Designing a Minibinder Against a DUF2591 Domain-Containing Protein from Pseudomonas

Target, a DUF2591 domain-containing protein from Pseudomonas: MMRYQTVELNDLEGWWLDYVIAGEVCEYGTNVSWRPGGYGADLTISVRKGPWKKFSPSTLWADAGPLIEEFRISLKHFDQGGWEASLESGESFTHHFPLIAAMKVLAMSKDKDGFQIQMYS
Starting binder, a 69-residue minibinder: SKVALALRYSKNRKKYFLLVLDENGEPIEIPEEFLDVMEEMIKKQPSEEEVDKIMEELLKELKEILKKQ

Predicted complex (target, then binder):
Amino acid sequence: MMRYQTVELNDLEGWWLDYVIAGEVCEYGTNVSWRPGGYGADLTISVRKGPWKKFSPSTLWADAGPLIEEFRISLKHFDQGGWEASLESGESFTHHFPLIAAMKVLAMSKDKDGFQIQMYS
Amino acid sequence: SKVALALRYSKNRKKYFLLVLDENGEPIEIPEEFLDVMEEMIKKQPSEEEVDKIMEELLKELKEILKKQ
């Protein structure tokens, strides 16, 4: 039975955010999956039948850095804490953690209407 | 016992992405045997009418694979 669920940008957190980002930026022919790793519930990605590689851009700078560079994501810190991420195209998003702000603004630029998820059980 | 498939369509990539979820809605590892089946069925970029049928077939295949483990 199919059931639709729209996940709003403000509710897109943790592995859901990493999953959405992986889908938007992964190389053609890659698979995105959940695998055990040293960070608990981290998302992983793999080129088909190749080694699985951890992908956690919302929490790991090593994963986020190339994306920040490619999409020219600007980051601004506020004196009271918190971060604003912005794109040259005008989108912005504010979050307490800088990488979440950056990945949220990137996700926003790829789909402004929310993220439709179809469930089958 | 109880598993679910979560399917997301990326408008930007024009591509489907699929996860296997447990009864609590948490992702689980996709069996390697299922990856080949999943990729073959999703590559066709099915219409909205076809998607539900394909996903039900995928869910059936997944349950059979998991029973063998």

The structures and outcomes in these notes are all computed by a prediction model, and no experiment has tested them.

The site on the target has three parts. One is a helix carrying Trp15, Trp16, Tyr19, Val20 and Glu24. The second is a strand running from Phe115 to Tyr120. The third is a patch around Asn31 to Arg35, with Lys49 and Trp52 close by. The binder lays its first strand along the target's 115–120 strand, and backbone hydrogen bonds from Leu5 and Leu7 pair with Tyr120 and Gln118. Its second strand covers Trp15 and Tyr19, its first helix sits near Asn31, Lys49 and Trp52, and its second helix reaches Tyr120. Each round below applies one or two substitutions to the running best, which at first is the starting binder.

Round 1 makes R8Y/E56D. The pair is a better predicted binder than the start and becomes the running best. Arg8, on the first strand, forms a salt bridge with the target's Glu24 and lies against Tyr19, Val20 and Phe115. Tyr8 trades that salt bridge for a hydrogen bond to Glu24 and adds contacts with Gly23 and Ile117. Asp56, on the second helix, loses Glu56's hydrogen bond to the backbone of Met1. Tyrosine's aromatic ring probably suits this mostly nonpolar pocket, but the two substitutions are not separated.

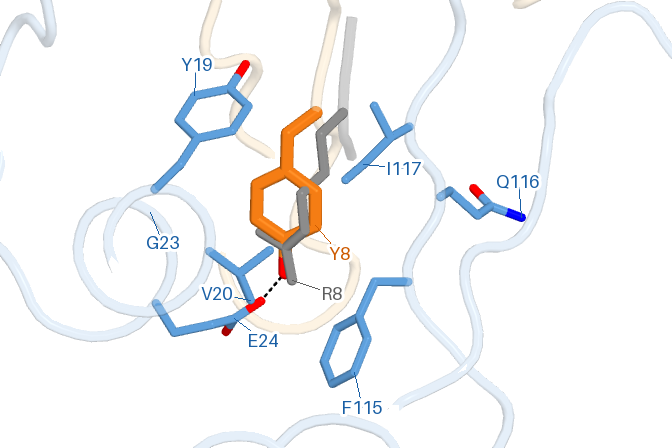
Close-up of R8Y near the target's Tyr19, Glu24 and Phe115, with the old side chain gray, the new one orange and the target's residues blue. Only one of the repeated predictions is pictured each time, with dashes for its possible hydrogen bonds; the text counts only contacts that most of the models share.

Round 2 makes P27I, in the loop after the second strand. It is expected to hurt badly, and the running best stays. Pro27 rests on the target's Trp15 and Trp34, and so does Ile27, so the contacts don't explain the drop. The loss of proline's rigidity in the loop is one possible reason.

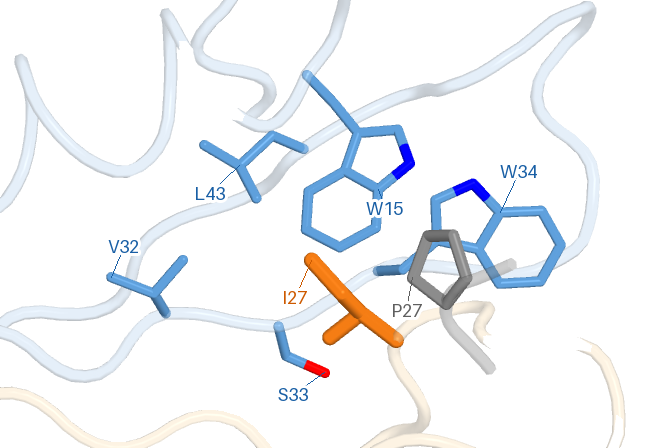
Close-up of P27I with the target's Trp15, Trp34 and Leu43.

Round 3 makes Y8I. The predicted effect is strongly negative, and Tyr8 is kept. The model can't place this complex with confidence, so there are no new contacts to read. What isoleucine clearly lacks is a polar group to replace tyrosine's hydrogen bond to the target's Glu24.

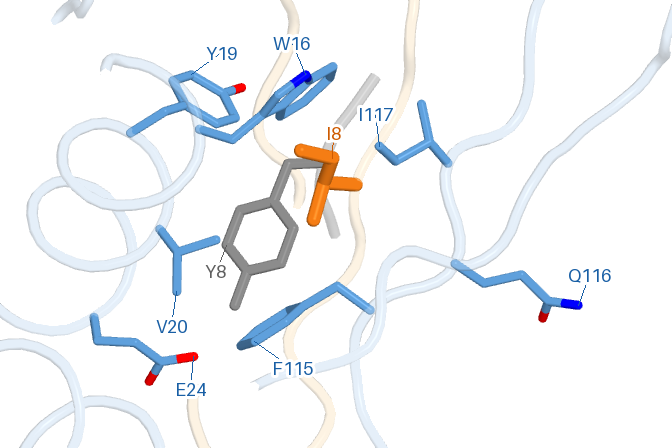
Close-up of Y8I with the target's Tyr19, Glu24 and Phe115.

Round 4 makes F17M, on the second strand. It is a better predicted binder and becomes the running best. Phe17 touches the target's Gly23, while its backbone hydrogen bonds to Tyr19. Met17 keeps both and also meets Tyr19, Ala22 and Val32. A flexible, unbranched side chain may simply settle more easily among these residues than a rigid ring.

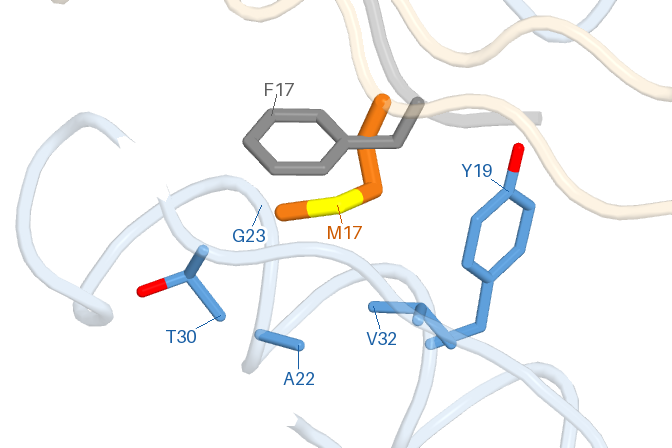
Close-up of F17M with the target's Tyr19, Ala22, Gly23 and Val32.

Round 5 makes Y8H/Y9K, two neighbors on the first strand. The pair is expected to be a much weaker binder and is dropped. His8 still hydrogen bonds to the target's Glu24 but gives up Val20, Phe115 and Ile117. Lys9 loses both the backbone pairing and the side-chain contact that Tyr9 has with Gln116. Histidine's smaller, more polar ring probably fills the pocket less well, though Lys9 may share the blame.

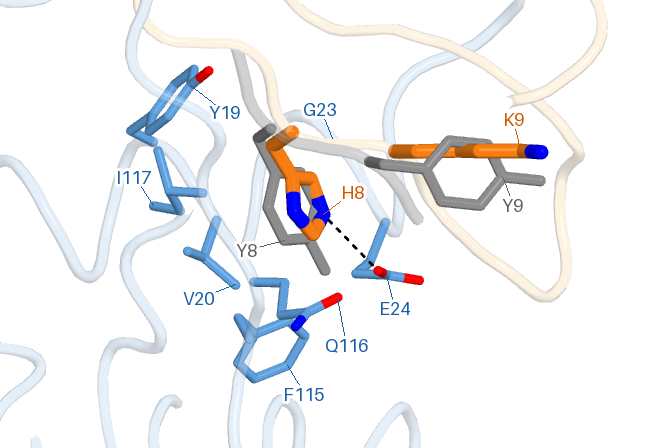
Close-up of Y8H/Y9K with the target's Tyr19, Glu24, Phe115 and Gln116.

Round 6 makes L19M/M38F. Little change is predicted, and the running best stays. Leu19, on the second strand, touches the target's Trp15, Tyr19, Val32, Ser33 and Leu43; Met19 keeps the first three. Met38, on the first helix, touches Asn31, while Phe38 has no lasting contact. Methionine is also nonpolar and similar in size, which may be why so little changes.

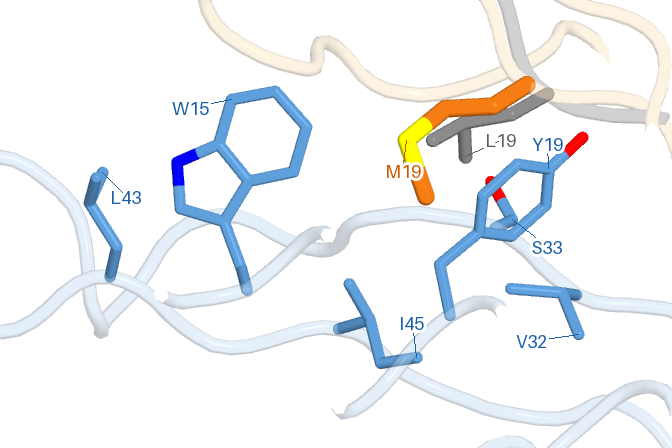
Close-up of L19M with the target's Trp15, Tyr19, Val32 and Leu43.

Round 7 makes Y8I/G25W. This pair is a far poorer predicted binder, and neither substitution is carried forward. Ile8 reaches the target's Trp16, Tyr19, Phe115 and Ile117 but has nothing to offer Glu24. Trp25, in a loop where glycine has only slight contact with Trp15, now lies on Gln5 and Met119. These new contacts evidently don't make up for the loss of Tyr8, although the round can't say how much Trp25 itself costs.

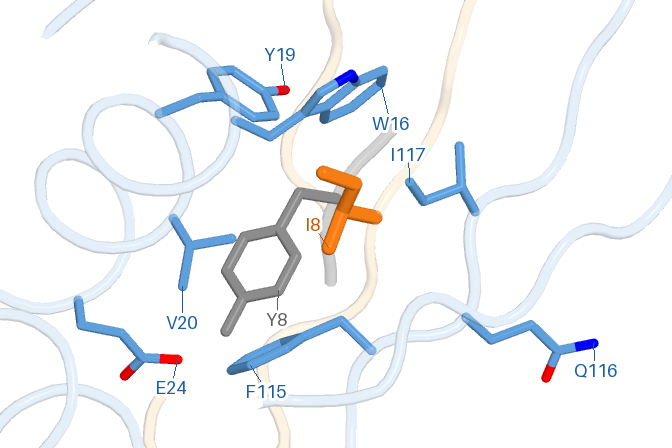
Close-up of Y8I with the target's Trp16, Tyr19, Glu24 and Phe115.

Round 8 makes Y8L. It too is expected to hurt badly, so Tyr8 remains. Leu8 holds on to the target's Tyr19 and Val20 only. The hydrogen bond to Glu24 is gone, and so are nearby backbone bonds from Ala6 to Tyr19 and from Tyr9 to Gln116. As with isoleucine, a purely nonpolar side chain leaves the charged Glu24 without a partner.

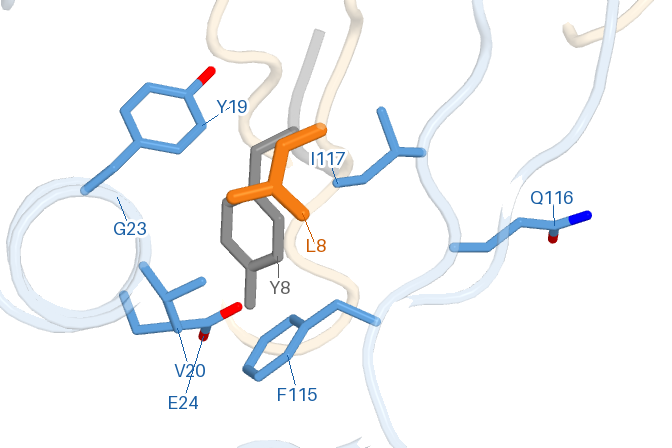
Close-up of Y8L with the target's Tyr19, Val20, Glu24 and Phe115.

Round 9 makes L5Y, on the first strand. The predicted effect is strongly negative, and Leu5 stays. Leu5 meets the target through backbone pairing with Tyr120. With Tyr5 the model finds no placement it trusts, so the contacts cannot say why; the bulkier side chain may not fit.

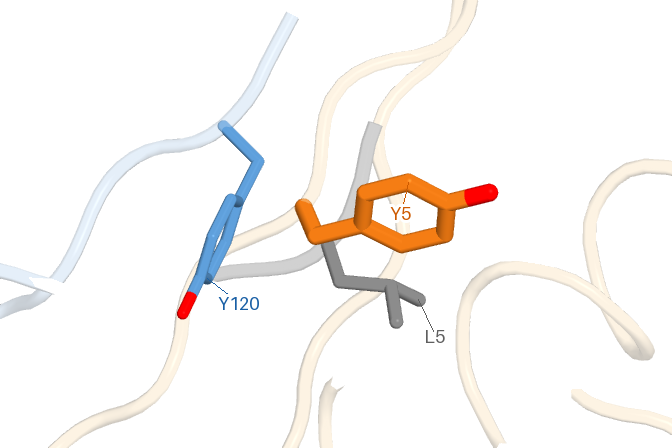
Close-up of L5Y with the target's Tyr120.

Round 10 makes Y9T/K11T. The predicted result is essentially level, and the running best is unchanged. Thr9 keeps the backbone pairing with the target's Gln116 but loses the side-chain contact. Thr11 gives up Lys11's salt bridge with Asp111. A salt bridge at the edge of a site often adds little, which would fit this result.

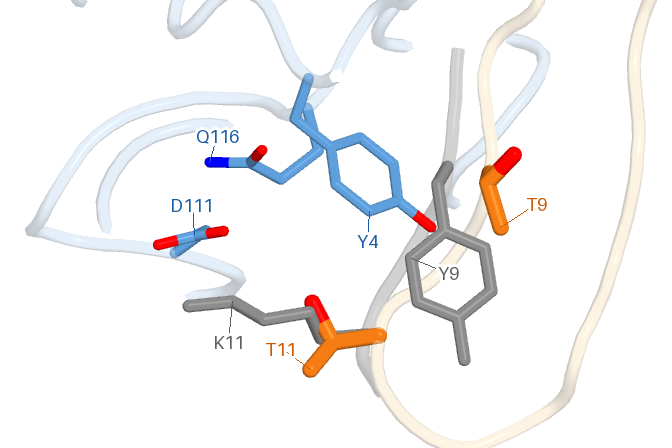
Close-up of Y9T/K11T with the target's Asp111 and Gln116.

Round 11 makes A4I/K43E. The pair is expected to help and becomes the running best. Ala4, near the start of the first strand, makes only slight contact with the target's Met119, Tyr120 and Ser121, whereas Ile4 lies firmly on Met119. Residue 43 of the binder, on the first helix, touches nothing on the target before or after. The larger nonpolar side chain at position 4 is the likelier source of the gain, but the pair is not split.

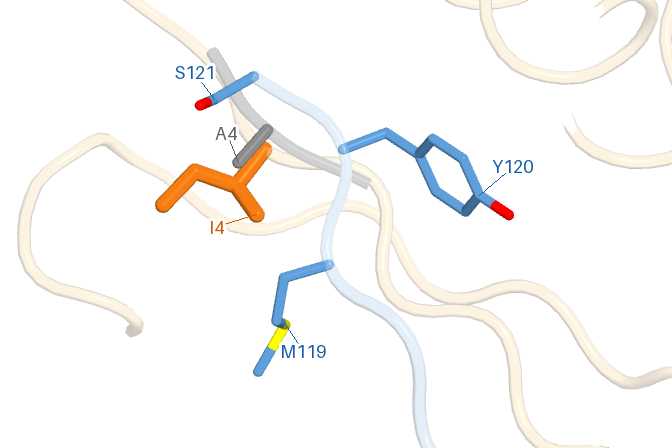
Close-up of A4I with the target's Met119, Tyr120 and Ser121.

Round 12 makes L35E/E48D. It is a poorer predicted binder, and the running best stays. Leu35, on the first helix, covers the target's Asn31 and Trp52. Glu35 hydrogen bonds to Asn31 and reaches Lys49 but leaves Trp52. Asp48 has only slight contact with Tyr4. Losing a nonpolar partner for Trp52 may outweigh the new polar contacts.

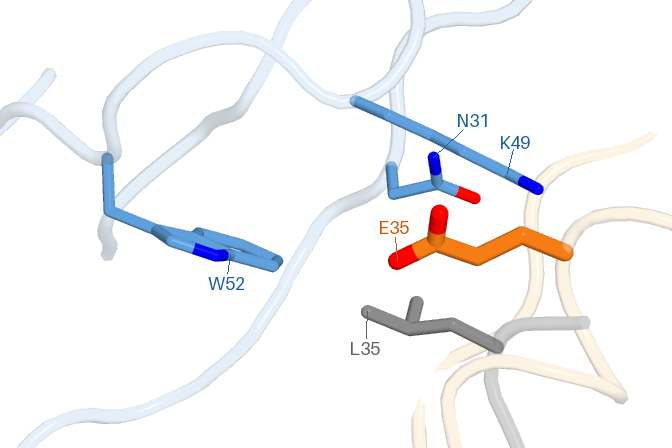
Close-up of L35E with the target's Asn31, Lys49 and Trp52.

Round 13 makes Y9L/M55I. The predicted effect is negative, and both residues revert. Leu9 keeps the backbone pairing with the target's Gln116 but not the side-chain contact, and Ile55, on the second helix, still touches Tyr120. Arg13 also loses several contacts around Gly23, Glu24 and Cys26. The contacts don't show which substitution is responsible.

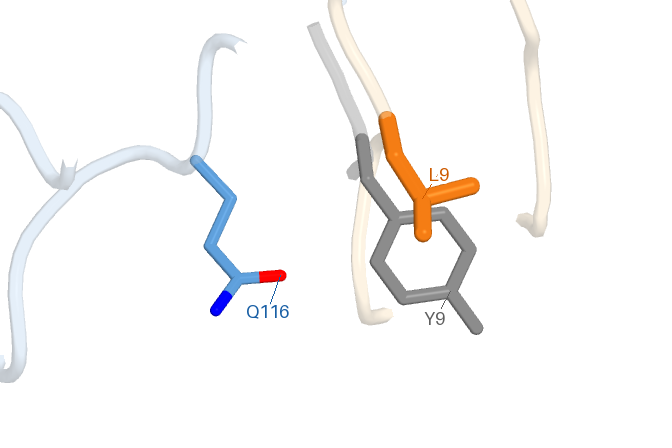
Close-up of Y9L with the target's Gln116.

Round 14 makes M55S. It is expected to be a much weaker binder, and Met55 stays. Both Met55 and Ser55 touch the target's Tyr120, but serine is small and polar and probably covers that ring poorly.

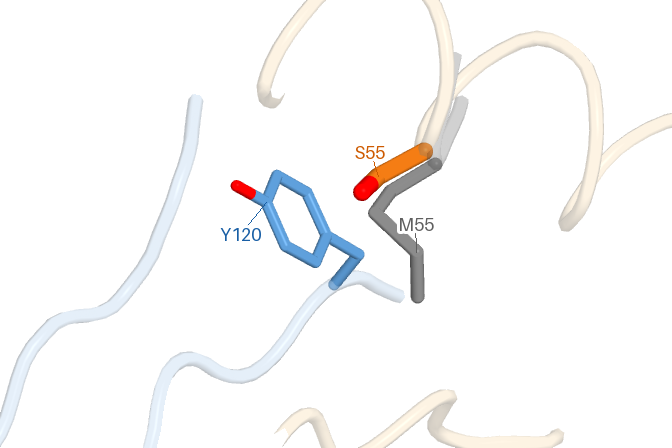
Close-up of M55S with the target's Tyr120.

Round 15 makes L5V/P27S. The pair is a far poorer predicted binder and is not kept. Val5 preserves the backbone pairing with the target's Tyr120. Ser27 leaves Trp15, Trp34 and Leu43 and touches Arg35 instead. A small polar residue is a weak substitute on a greasy surface, which may explain much of the drop.

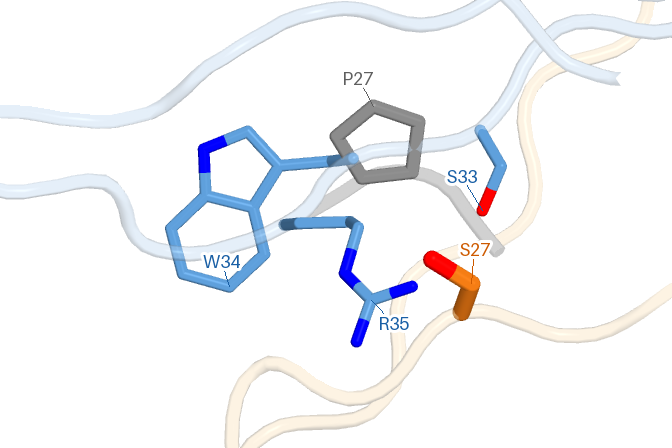
Close-up of P27S with the target's Ser33, Trp34 and Arg35, the old binder laid onto the new pose.

Round 16 makes L19F/P27L. This is expected to hurt badly, and the running best stands. The binder shifts on the target. Phe19 gains Trp16 and Ile117 but loses Val32 and Leu43, while Leu27 keeps only Trp15. Backbone hydrogen bonds from Ala6 and Tyr8 to Tyr19 also disappear. Phenylalanine's bulk may help force the shift, but Leu27 could contribute as well.

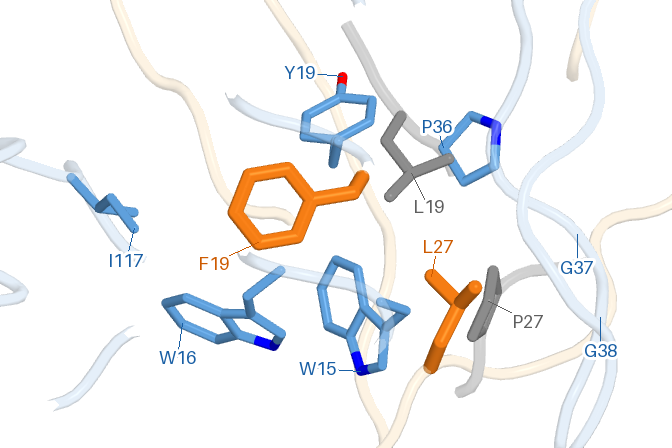
Close-up of L19F/P27L with the target's Trp15, Trp16, Tyr19 and Ile117.

Round 17 makes I4L/L19E. The predicted effect is strongly negative, and neither is carried forward. Leu4 still touches the target's Met119 and adds Ser121. Glu19 hydrogen bonds to Trp34 but gives up Trp15, Val32 and Leu43. A charged side chain in this nonpolar spot is the likelier problem.

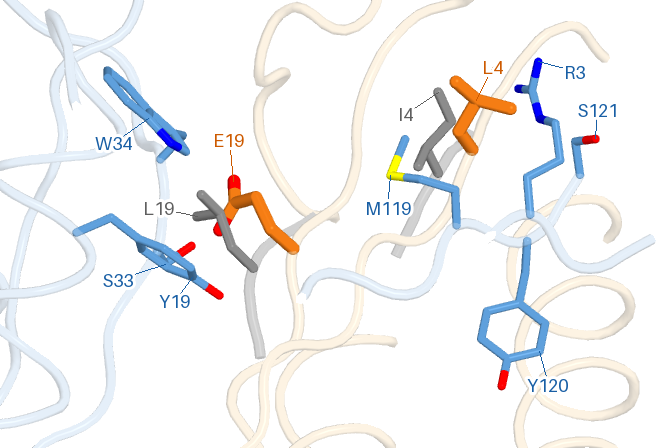
Close-up of I4L/L19E with the target's Tyr19, Trp34, Met119 and Ser121.

Round 18 makes S10N/K15V. It is a far poorer predicted binder, and the running best is unchanged. Asn10, on the first strand, keeps Ser10's hydrogen bond to the target's Glu24. Val15, on the second strand, loses Lys15's contact with Tyr28 and only grazes Gly23. These changes look too modest to explain so large a drop.

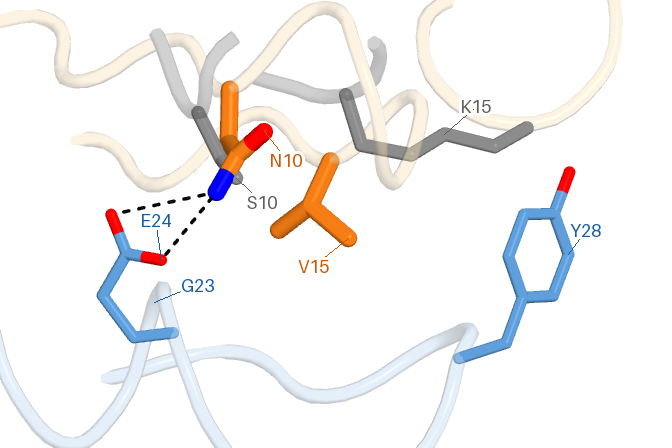
Close-up of S10N/K15V with the target's Gly23, Glu24 and Tyr28.

The overall best is therefore the design from round 11, which carries A4I, R8Y, F17M, K43E and E56D. It is predicted to be a far better binder than the start.

Final design: SKVILALYYSKNRKKYMLLVLDENGEPIEIPEEFLDVMEEMIEKQPSEEEVDKIMDELLKELKEILKKQ

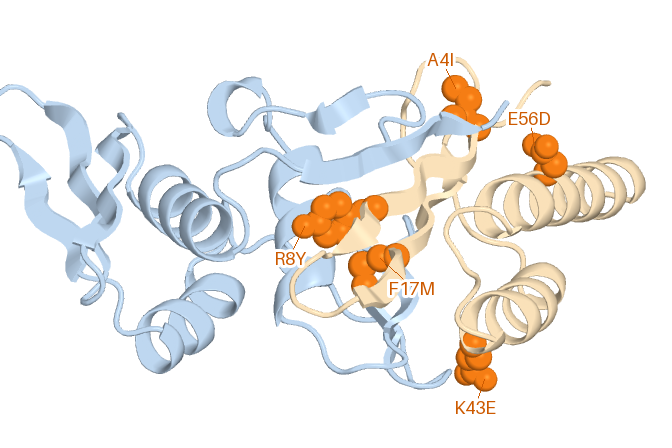
The whole final complex, with the target pale blue, the binder pale orange and the side chains that differ from the start shown as orange spheres.

What does this target want from a binder? The predictions favor a first strand that pairs with the target's 116–120 strand, with tyrosine at position 8. That residue should both cover Tyr19, Val20 and Phe115 and hydrogen bond to Glu24; isoleucine and leucine fail the second task, and histidine, tested beside Y9K, does less of the first. Leucine is the safest choice at position 5, and a larger nonpolar residue such as isoleucine looks useful at position 4, against Met119.

On the second strand, methionine is favored at 17, and leucine or methionine at 19, beside Trp15 and Tyr19. Phenylalanine and glutamate at 19 appear only in poor pairs, so the case against them is suggestive. Proline at 27 is worth keeping, since every replacement tried there comes with a large predicted loss. On the helices, the predictions favor leucine at 35, near Trp52, and methionine at 55, over Tyr120.

The main thing to avoid is putting small or charged side chains where the binder covers the target's tryptophans and tyrosines. A polar group is best placed where it has a clear partner, as Tyr8 has in Glu24. Lys11's salt bridge looks dispensable, while positions 9, 10 and 15 remain unsettled because they were changed only in pairs.